A minibinder against the Lactobacillus lactose phosphotransferase system repressor

The starting design is a 64-residue minibinder that lays two helices and the loop preceding them against a largely helical face of its target, the lactose phosphotransferase system repressor from Lactobacillus.

Target sequence: MYKDSRLQQIMNILNSVGKIKTSELATKIYVSQSTLRRDLVLLEKQNMISRKFGYVSLLGKANLEFPYSVREQENVKGKKYICEKAASFITNNMAVFLDSSSTTSFIPDYLFRKNKLVFITNGLLHAYKLSKLENVTLYTLGGHNPRSFGGTVGSDTIAQINNYNTNLAIVSFGSLLNDSVYITDKEQANFRLAMIANAKESLLLMDSSKFEQSDFIKASTLKIFKAIISDKKPPKDTIKYCNKHDIELIW

Starting design: MKRRRNPNESFYNPAEFLELQEFAFENGGSASGFLRFMLALDRELPEPISLEAVKRLILEYIRQ

This is the structural model for those sequences.
Amino acid sequence: MYKDSRLQQIMNILNSVGKIKTSELATKIYVSQSTLRRDLVLLEKQNMISRKFGYVSLLGKANLEFPYSVREQENVKGKKYICEKAASFITNNMAVFLDSSSTTSFIPDYLFRKNKLVFITNGLLHAYKLSKLENVTLYTLGGHNPRSFGGTVGSDTIAQINNYNTNLAIVSFGSLLNDSVYITDKEQANFRLAMIANAKESLLLMDSSKFEQSDFIKASTLKIFKAIISDKKPPKDTIKYCNKHDIELIW
Amino acid sequence: MKRRRNPNESFYNPAEFLELQEFAFENGGSASGFLRFMLALDRELPEPISLEAVKRLILEYIRQ
Repeated sequence: MYKDSRLQQIMNILNSVGKIKTSELATKIYVSQSTLRRDLVLLEKQNMISRKFGYVSLLGKANLEFPYSVREQENVKGKKYICEKAASFITNNMAVFLDSSSTTSFIPDYLFRKNKLVFITNGLLHAYKLSKLENVTLYTLGGHNPRSFGGTVGSDTIAQINNYNTNLAIVSFGSLLNDSVYITDKEQANFRLAMIANAKESLLLMDSSKFEQSDFIKASTLKIFKAIISDKKPPKDTIKYCNKHDIELIW
Repeated sequence: MKRRRNPNESFYNPAEFLELQEFAFENGGSASGFLRFMLALDRELPEPISLEAVKRLILEYIRQ
């Protein structure tokens, strides 16, 4: 199959089904996994598709976000590594915003031997874990809780966030492409950006499966972060941007 | 099977917590109600109980 014909066939299938497993797509168009991967990289760089959790989907489709329970089970080892490294940025007496992402849900496991911490979070699992820690004063953020998310969102959540001034915000996003972070849902973007705006410094925790991808909401460039922490080496373009803007990269 | 843990560790791992969360929401529980229930459960029990037992307690809690 010629490359241009194959790319059009991929787009025709995605226009029909919205999203599909990468393995199923390879079968439908009769190509190897490696050939399909190269094609999908091209389409993703042109902002035509998104790849997450072994799926390929049209960029900008509503409700493309997978349930929290699925996301939480992906790359647990990598997320634990990321959270362990991120905990070194948390020092005694800090106030910290923690988002509701599955990637940041392991932060509470690495706070031993720290003292007099304050955490503010909208994550249910995050709050459950933090509440067990004697060294942590916990503030939970209220709001609307969509069933597919692990936390609360909405205008009430943002209003509460705007009442705090923290040393640090620890967040993740849905995807990273070149110099920018993306996410599928506006409310998910809005509370994370509010946390960042009300913190002195911010950390981006990005699982490597989310590199070289984009989503409907272009949330921000990377220059707002003090550091980016991942479980694998970031793509070359991301490294170049971070070096230019004095953003620390940890992998 | 639940591990014996120090008091600073959660009784239920993330997958277990999320299973209970989905069960609570399917039965009309709120996010804040579910969190308060899980915190009270951790405080009142000397060790974790089975997920099936927790689900029965969740139903009792929601009916109040």

The binder's first helix sets Pro14, Phe17, Leu18, Gln21 and Phe25 along a surface that includes the target's Tyr68, Glu72, Leu124, Leu125 and Asn145. From the second helix, Ala31 meets the target's Leu124, while Leu35, Met38, Leu39 and Asp42 gather around its Tyr128. All structures here are computed, and every statement about binding is a prediction drawn from a modeled interface rather than a measurement. Each candidate is built on, and compared with, the best design so far, called the template.

1. N8K leaves predicted binding about where it was. Asn8, in the binder's opening loop, rests against the target's Leu133, whereas lysine only grazes its Lys132 and Glu134. The binder's Pro14 also loses contact with the target's Glu72. These peripheral contacts seem to count for little, and the starting design remains the template.

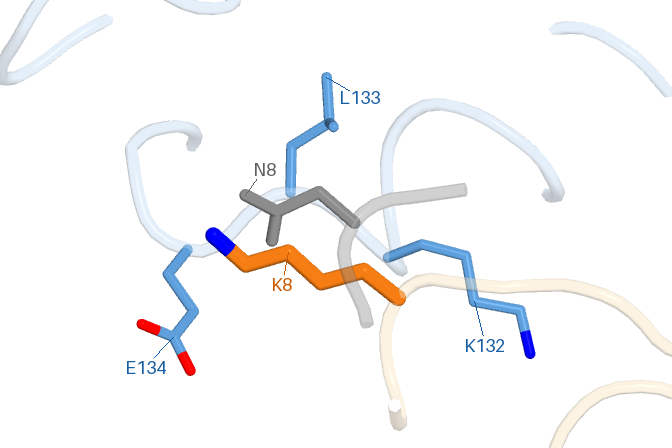
N8K near the target's Lys132, Leu133 and Glu134, with the old side chain gray, the new one orange and target residues blue. In every panel, a dashed line is a polar contact in that particular model; the discussion ignores those that don't recur across predictions.

2. F17Y is expected to reduce affinity sharply. Phe17, on the first helix, nestles against the target's Leu124, Leu125 and Tyr128, and with tyrosine there the binder has no reliable modeled placement. The only addition is a hydroxyl, so the likely trouble is a polar group forced into a snug, greasy site.

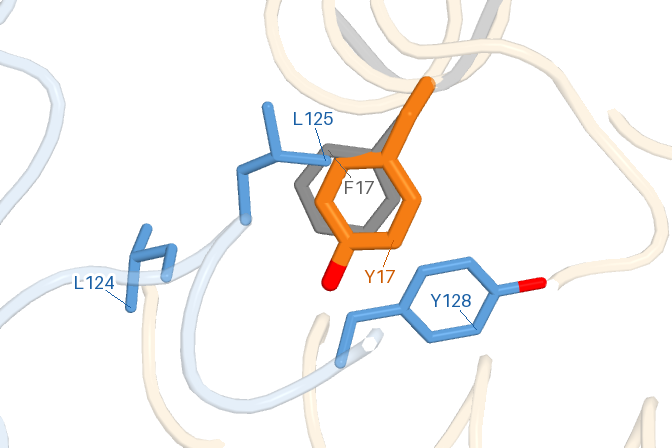
F17Y laid onto the template's pose, with the target's Leu124, Leu125 and Tyr128.

3. F17M/A31S comes out far behind in the prediction, with no convincing bound arrangement. Methionine replaces the rigid ring at binder position 17 with a flexible chain, and serine adds a hydroxyl where Ala31 sits against the target's Leu124 and Asn145. Either could disturb the nonpolar packing, and their effects cannot be separated.

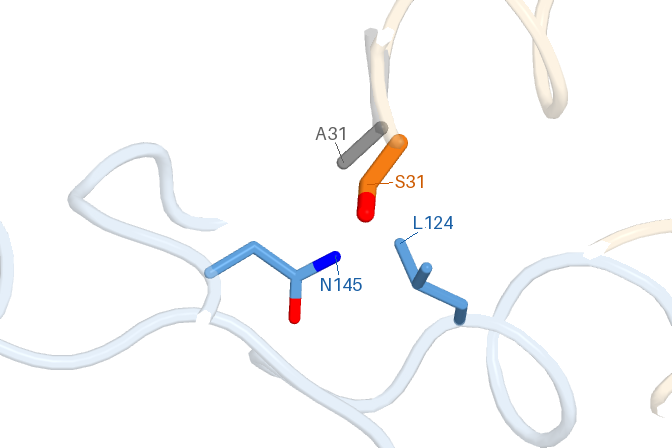
A31S laid onto the template's pose, beside the target's Leu124 and Asn145.

4. With D42E, computed binding goes up. Like the aspartate, this second-helix glutamate hydrogen-bonds to the target's Tyr128, forms a salt bridge with its Lys132 and packs against both. The gains appear elsewhere: the binder's Tyr12 backbone bonds to Tyr128, its Glu26 pairs with the target's Arg147, and its Leu35 reaches the target's Thr140. The extra methylene may let the binder settle more comfortably while keeping its polar anchor. This candidate becomes the template.

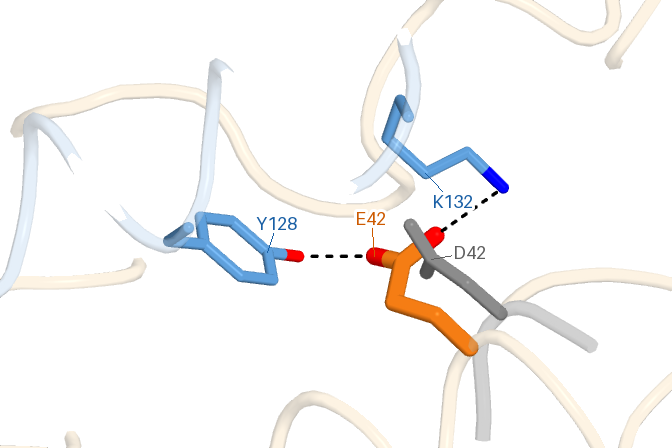
D42E with the target's Tyr128 and Lys132.

5. Q21P is predicted to bind much worse. Gln21 leans on the target's Leu124 from within the first helix, while the proline variant finds no dependable position on the target. Proline lacks the backbone amide hydrogen that a helix needs, so it probably distorts a segment carrying several interface residues.

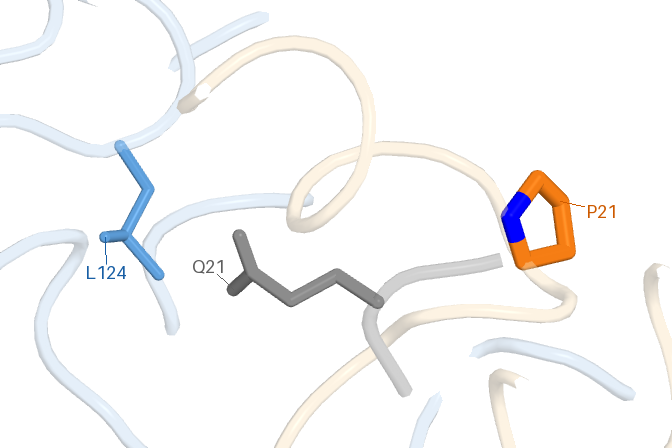
Q21P laid onto the template's pose, next to the target's Leu124.

6. E44R scores below the template in the prediction. Neither glutamate nor arginine at this second-helix position keeps a steady contact with the target, so the contacts do not explain the loss. The charge reversal might act through the binder's own stability or through longer-range electrostatics.

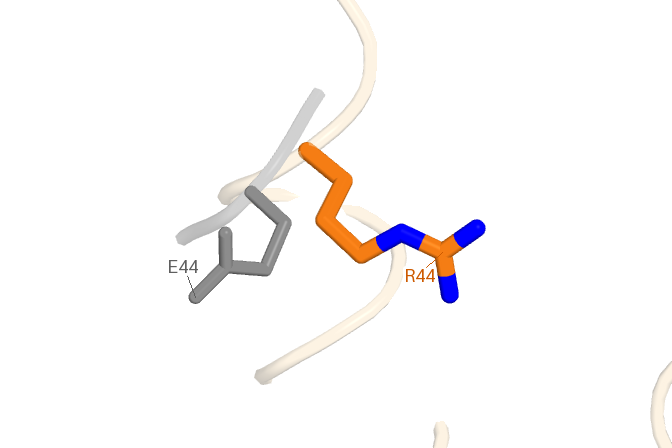
E44R, with no target residue close enough to be drawn.

7. F11L lowers computed binding. Both phenylalanine and leucine at this loop position merely brush the target's Tyr128, but the distant salt bridge between the binder's Glu26 and the target's Arg147 disappears. In this template, the smaller side chain may subtly alter how the binder sits. The D42E design stays in place.

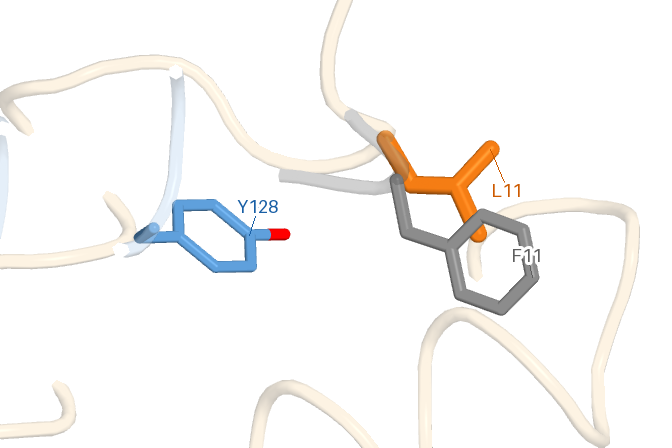
F11L beside the target's Tyr128.

8. P14R/A31G falls far behind in the prediction, and its placement on the target is uncertain. The binder's Pro14 had packed on the target's Glu72 and Leu125, and arginine would bring bulk and positive charge close to the target's Lys129. Glycine strips away the methyl group that Ala31 offers the target's Leu124 and tends to weaken a helix. Either change, or both, could be responsible.

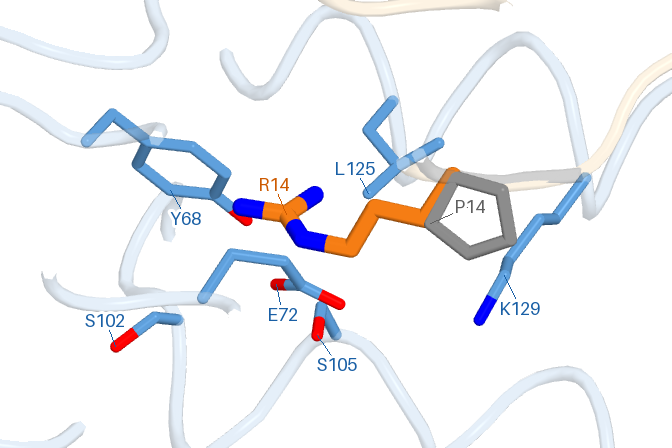
P14R laid onto the template's pose, among target residues including Glu72, Leu125 and Lys129.

9. L35K is expected to reduce affinity greatly. Leu35, on the second helix, fits against the target's Ala127, Tyr128 and Thr140, and no trustworthy complex emerges with lysine in its place. Burying a charge among these uncharged side chains would mean shedding water with no acidic partner to compensate, a plausible cause of the drop.

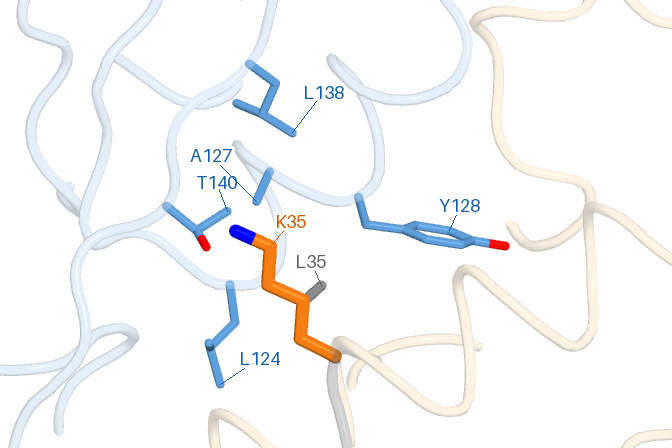
L35K laid onto the template's pose, with target residues including Ala127, Tyr128 and Thr140.

10. Computed binding goes down steeply with S10R. The small loop serine lies against the target's Tyr128, whereas the arginine variant has no well-defined bound position. The target's Lys129 and Lys132 are close by, so repulsion between positive charges is a reasonable explanation, perhaps compounded by arginine's length.

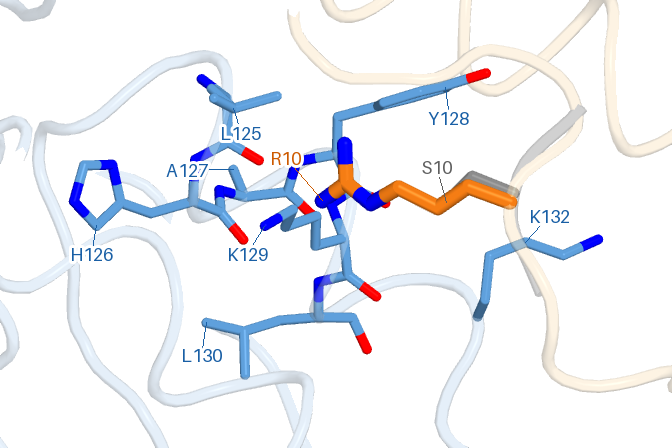
S10R laid onto the template's pose, near target residues including Tyr128, Lys129 and Lys132.

11. F25R scores far below the template, with no credible docking predicted. Phe25, on the first helix, covers the target's Leu124 and Asn145. Arginine gives up that hydrophobic ring and would put a positive charge near the target's Arg147, both of which probably work against it.

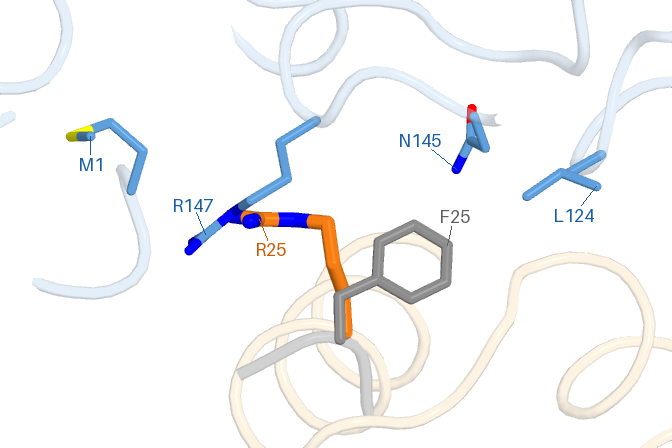
F25R laid onto the template's pose, with target residues including Leu124, Asn145 and Arg147.

12. F25L is predicted to bind worse, though the loss is smaller than with arginine. Leucine no longer packs on the target's Leu124 and only skims its Asn145. Hydrophobicity alone thus seems insufficient here, and the reach and broad face of phenylalanine appear to matter. The binder keeps Phe25.

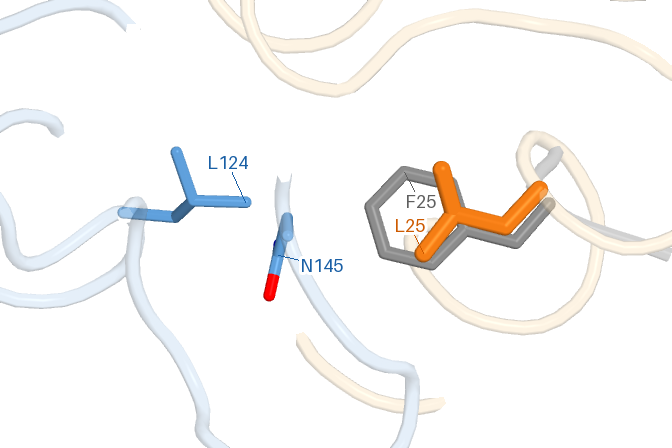
F25L with the target's Leu124 and Asn145.

13. P14D comes out ahead in the prediction. Aspartate preserves proline's packing on the target's Glu72 and Leu125 and adds a salt bridge to its Lys129. It also brings a negative charge close to Glu72, but the new pairing apparently outweighs that repulsion. The template now carries P14D and D42E.

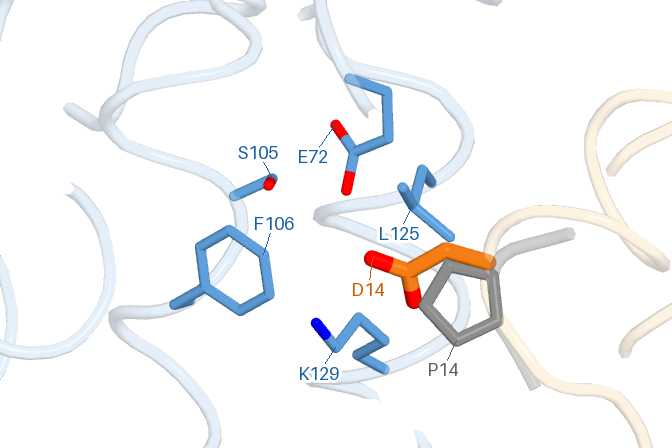
P14D among the target's Glu72, Ser105, Phe106, Leu125 and Lys129.

14. D14Q is expected to reduce affinity by a wide margin. On paper the glutamine looks attractive, since it removes the repulsion, hydrogen-bonds to the target's Glu72, Ser105 and Lys129, and extends the packing to its Phe106. However, it forfeits the salt bridge with Lys129. A short, charged side chain seems to suit this spot better than a longer neutral one, even with fewer partners, and the binder retains Asp14.

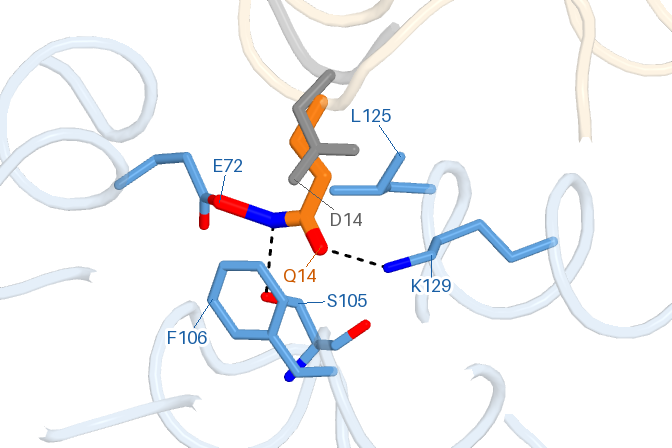
D14Q among the target's Glu72, Ser105, Phe106, Leu125 and Lys129.

15. N8T/Y12F is predicted to bind far worse and yields no settled complex. In the template, the binder's Asn8 hardly reaches the target's Lys132, and its Tyr12 bonds to the target's Tyr128 through the backbone, which phenylalanine could also do. The contacts therefore offer little explanation. One or both changes may upset the shape of the loop.

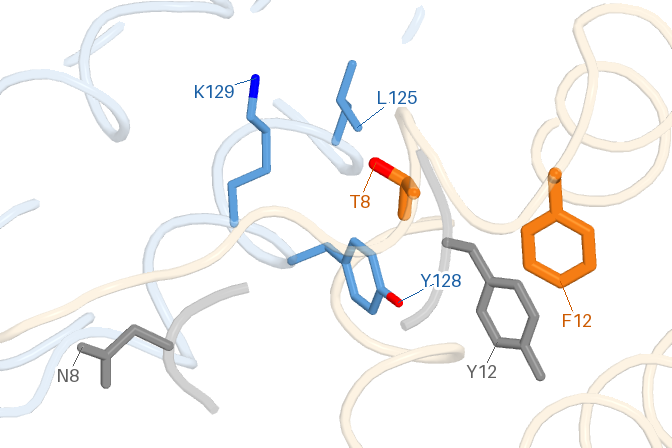
N8T/Y12F laid onto the template's pose, with the target's Leu125, Tyr128 and Lys129.

16. Q21M/L57R scores about level with the template in the prediction. Methionine keeps glutamine's contact with the target's Leu124 and adds one with its Gly150, while position 57, on the binder's third helix, has no lasting target contact as either leucine or arginine. Methionine seems tolerated, though opposing effects could be canceling out. Neither change is carried forward.

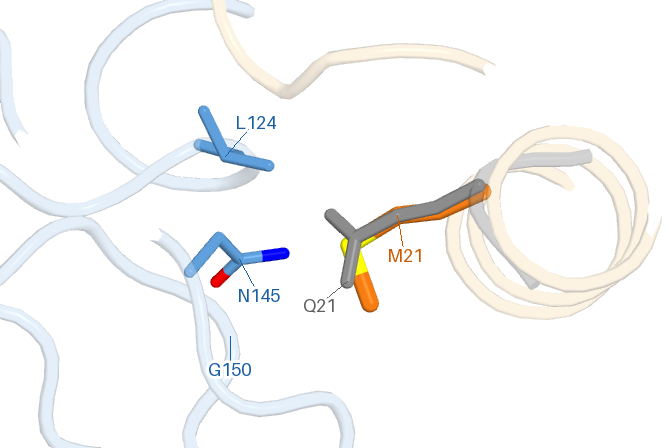
Q21M with the target's Leu124, Asn145 and Gly150.

17. S10L/F11L is expected to enhance affinity. Where the binder's Ser10 touched only the target's Tyr128, leucine also packs along its Lys129 and Lys132, probably using their nonpolar stems without the repulsion arginine would bring. Leu11 gives up a backbone hydrogen bond that Phe11 makes to Tyr128 in this template, while the binder's Pro7 gains one to Lys132. Since F11L alone lowered computed binding earlier, Leu10 is the tempting explanation, but it is never tried alone and the template has since changed. Both changes are kept.

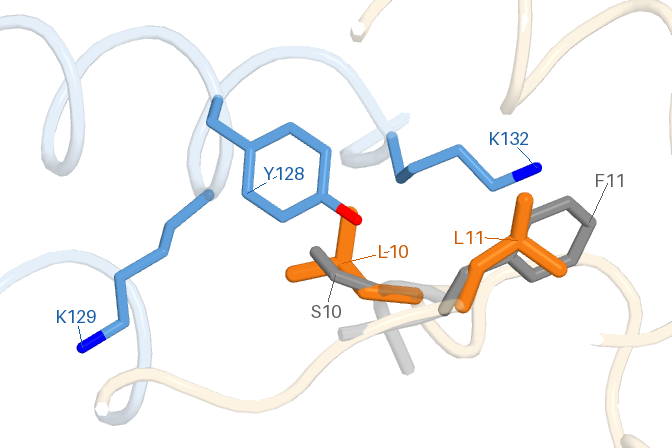
S10L/F11L with the target's Tyr128, Lys129 and Lys132.

This last candidate is the best overall. It differs from the start by S10L/F11L/P14D/D42E, has a confidently modeled interface and is predicted to bind far better than the starting design.

Final design: MKRRRNPNELLYNDAEFLELQEFAFENGGSASGFLRFMLALERELPEPISLEAVKRLILEYIRQ

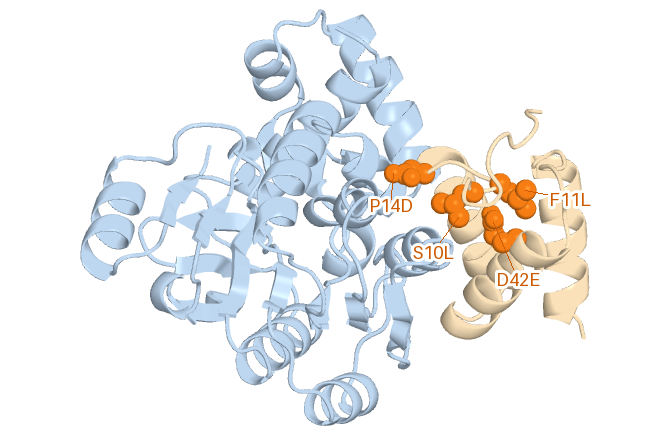
The whole final complex, with the target pale blue, the binder pale orange and the side chains that differ from the start as orange spheres.

The predictions favor a binder that covers the target's Leu124, Leu125 and Tyr128 with closely fitting nonpolar side chains. That means phenylalanine at binder positions 17 and 25 and leucine at 35. The binder's Leu18, Met38 and Leu39 complete the packing but are never varied, and its Ala31 is changed only alongside other residues, so their individual importance is less certain. Position 21 appears to accept glutamine or methionine.

Around that core, the predictions favor acidic partners for the target's lysines: aspartate at binder position 14 for Lys129, and glutamate at 42 for Lys132 and the Tyr128 hydroxyl. In the opening loop they favor leucine at 10, as tested together with leucine at 11, and backbone hydrogen bonds from positions 7 and 12 to the target's Lys132 and Tyr128. The changes to avoid, by the same predictions, are positive charge at binder positions 10, 25, 35 or 44, a hydroxyl on the ring at 17, leucine in place of the ring at 25, proline at 21, and trading the salt bridge at 14 for glutamine's neutral hydrogen bonds.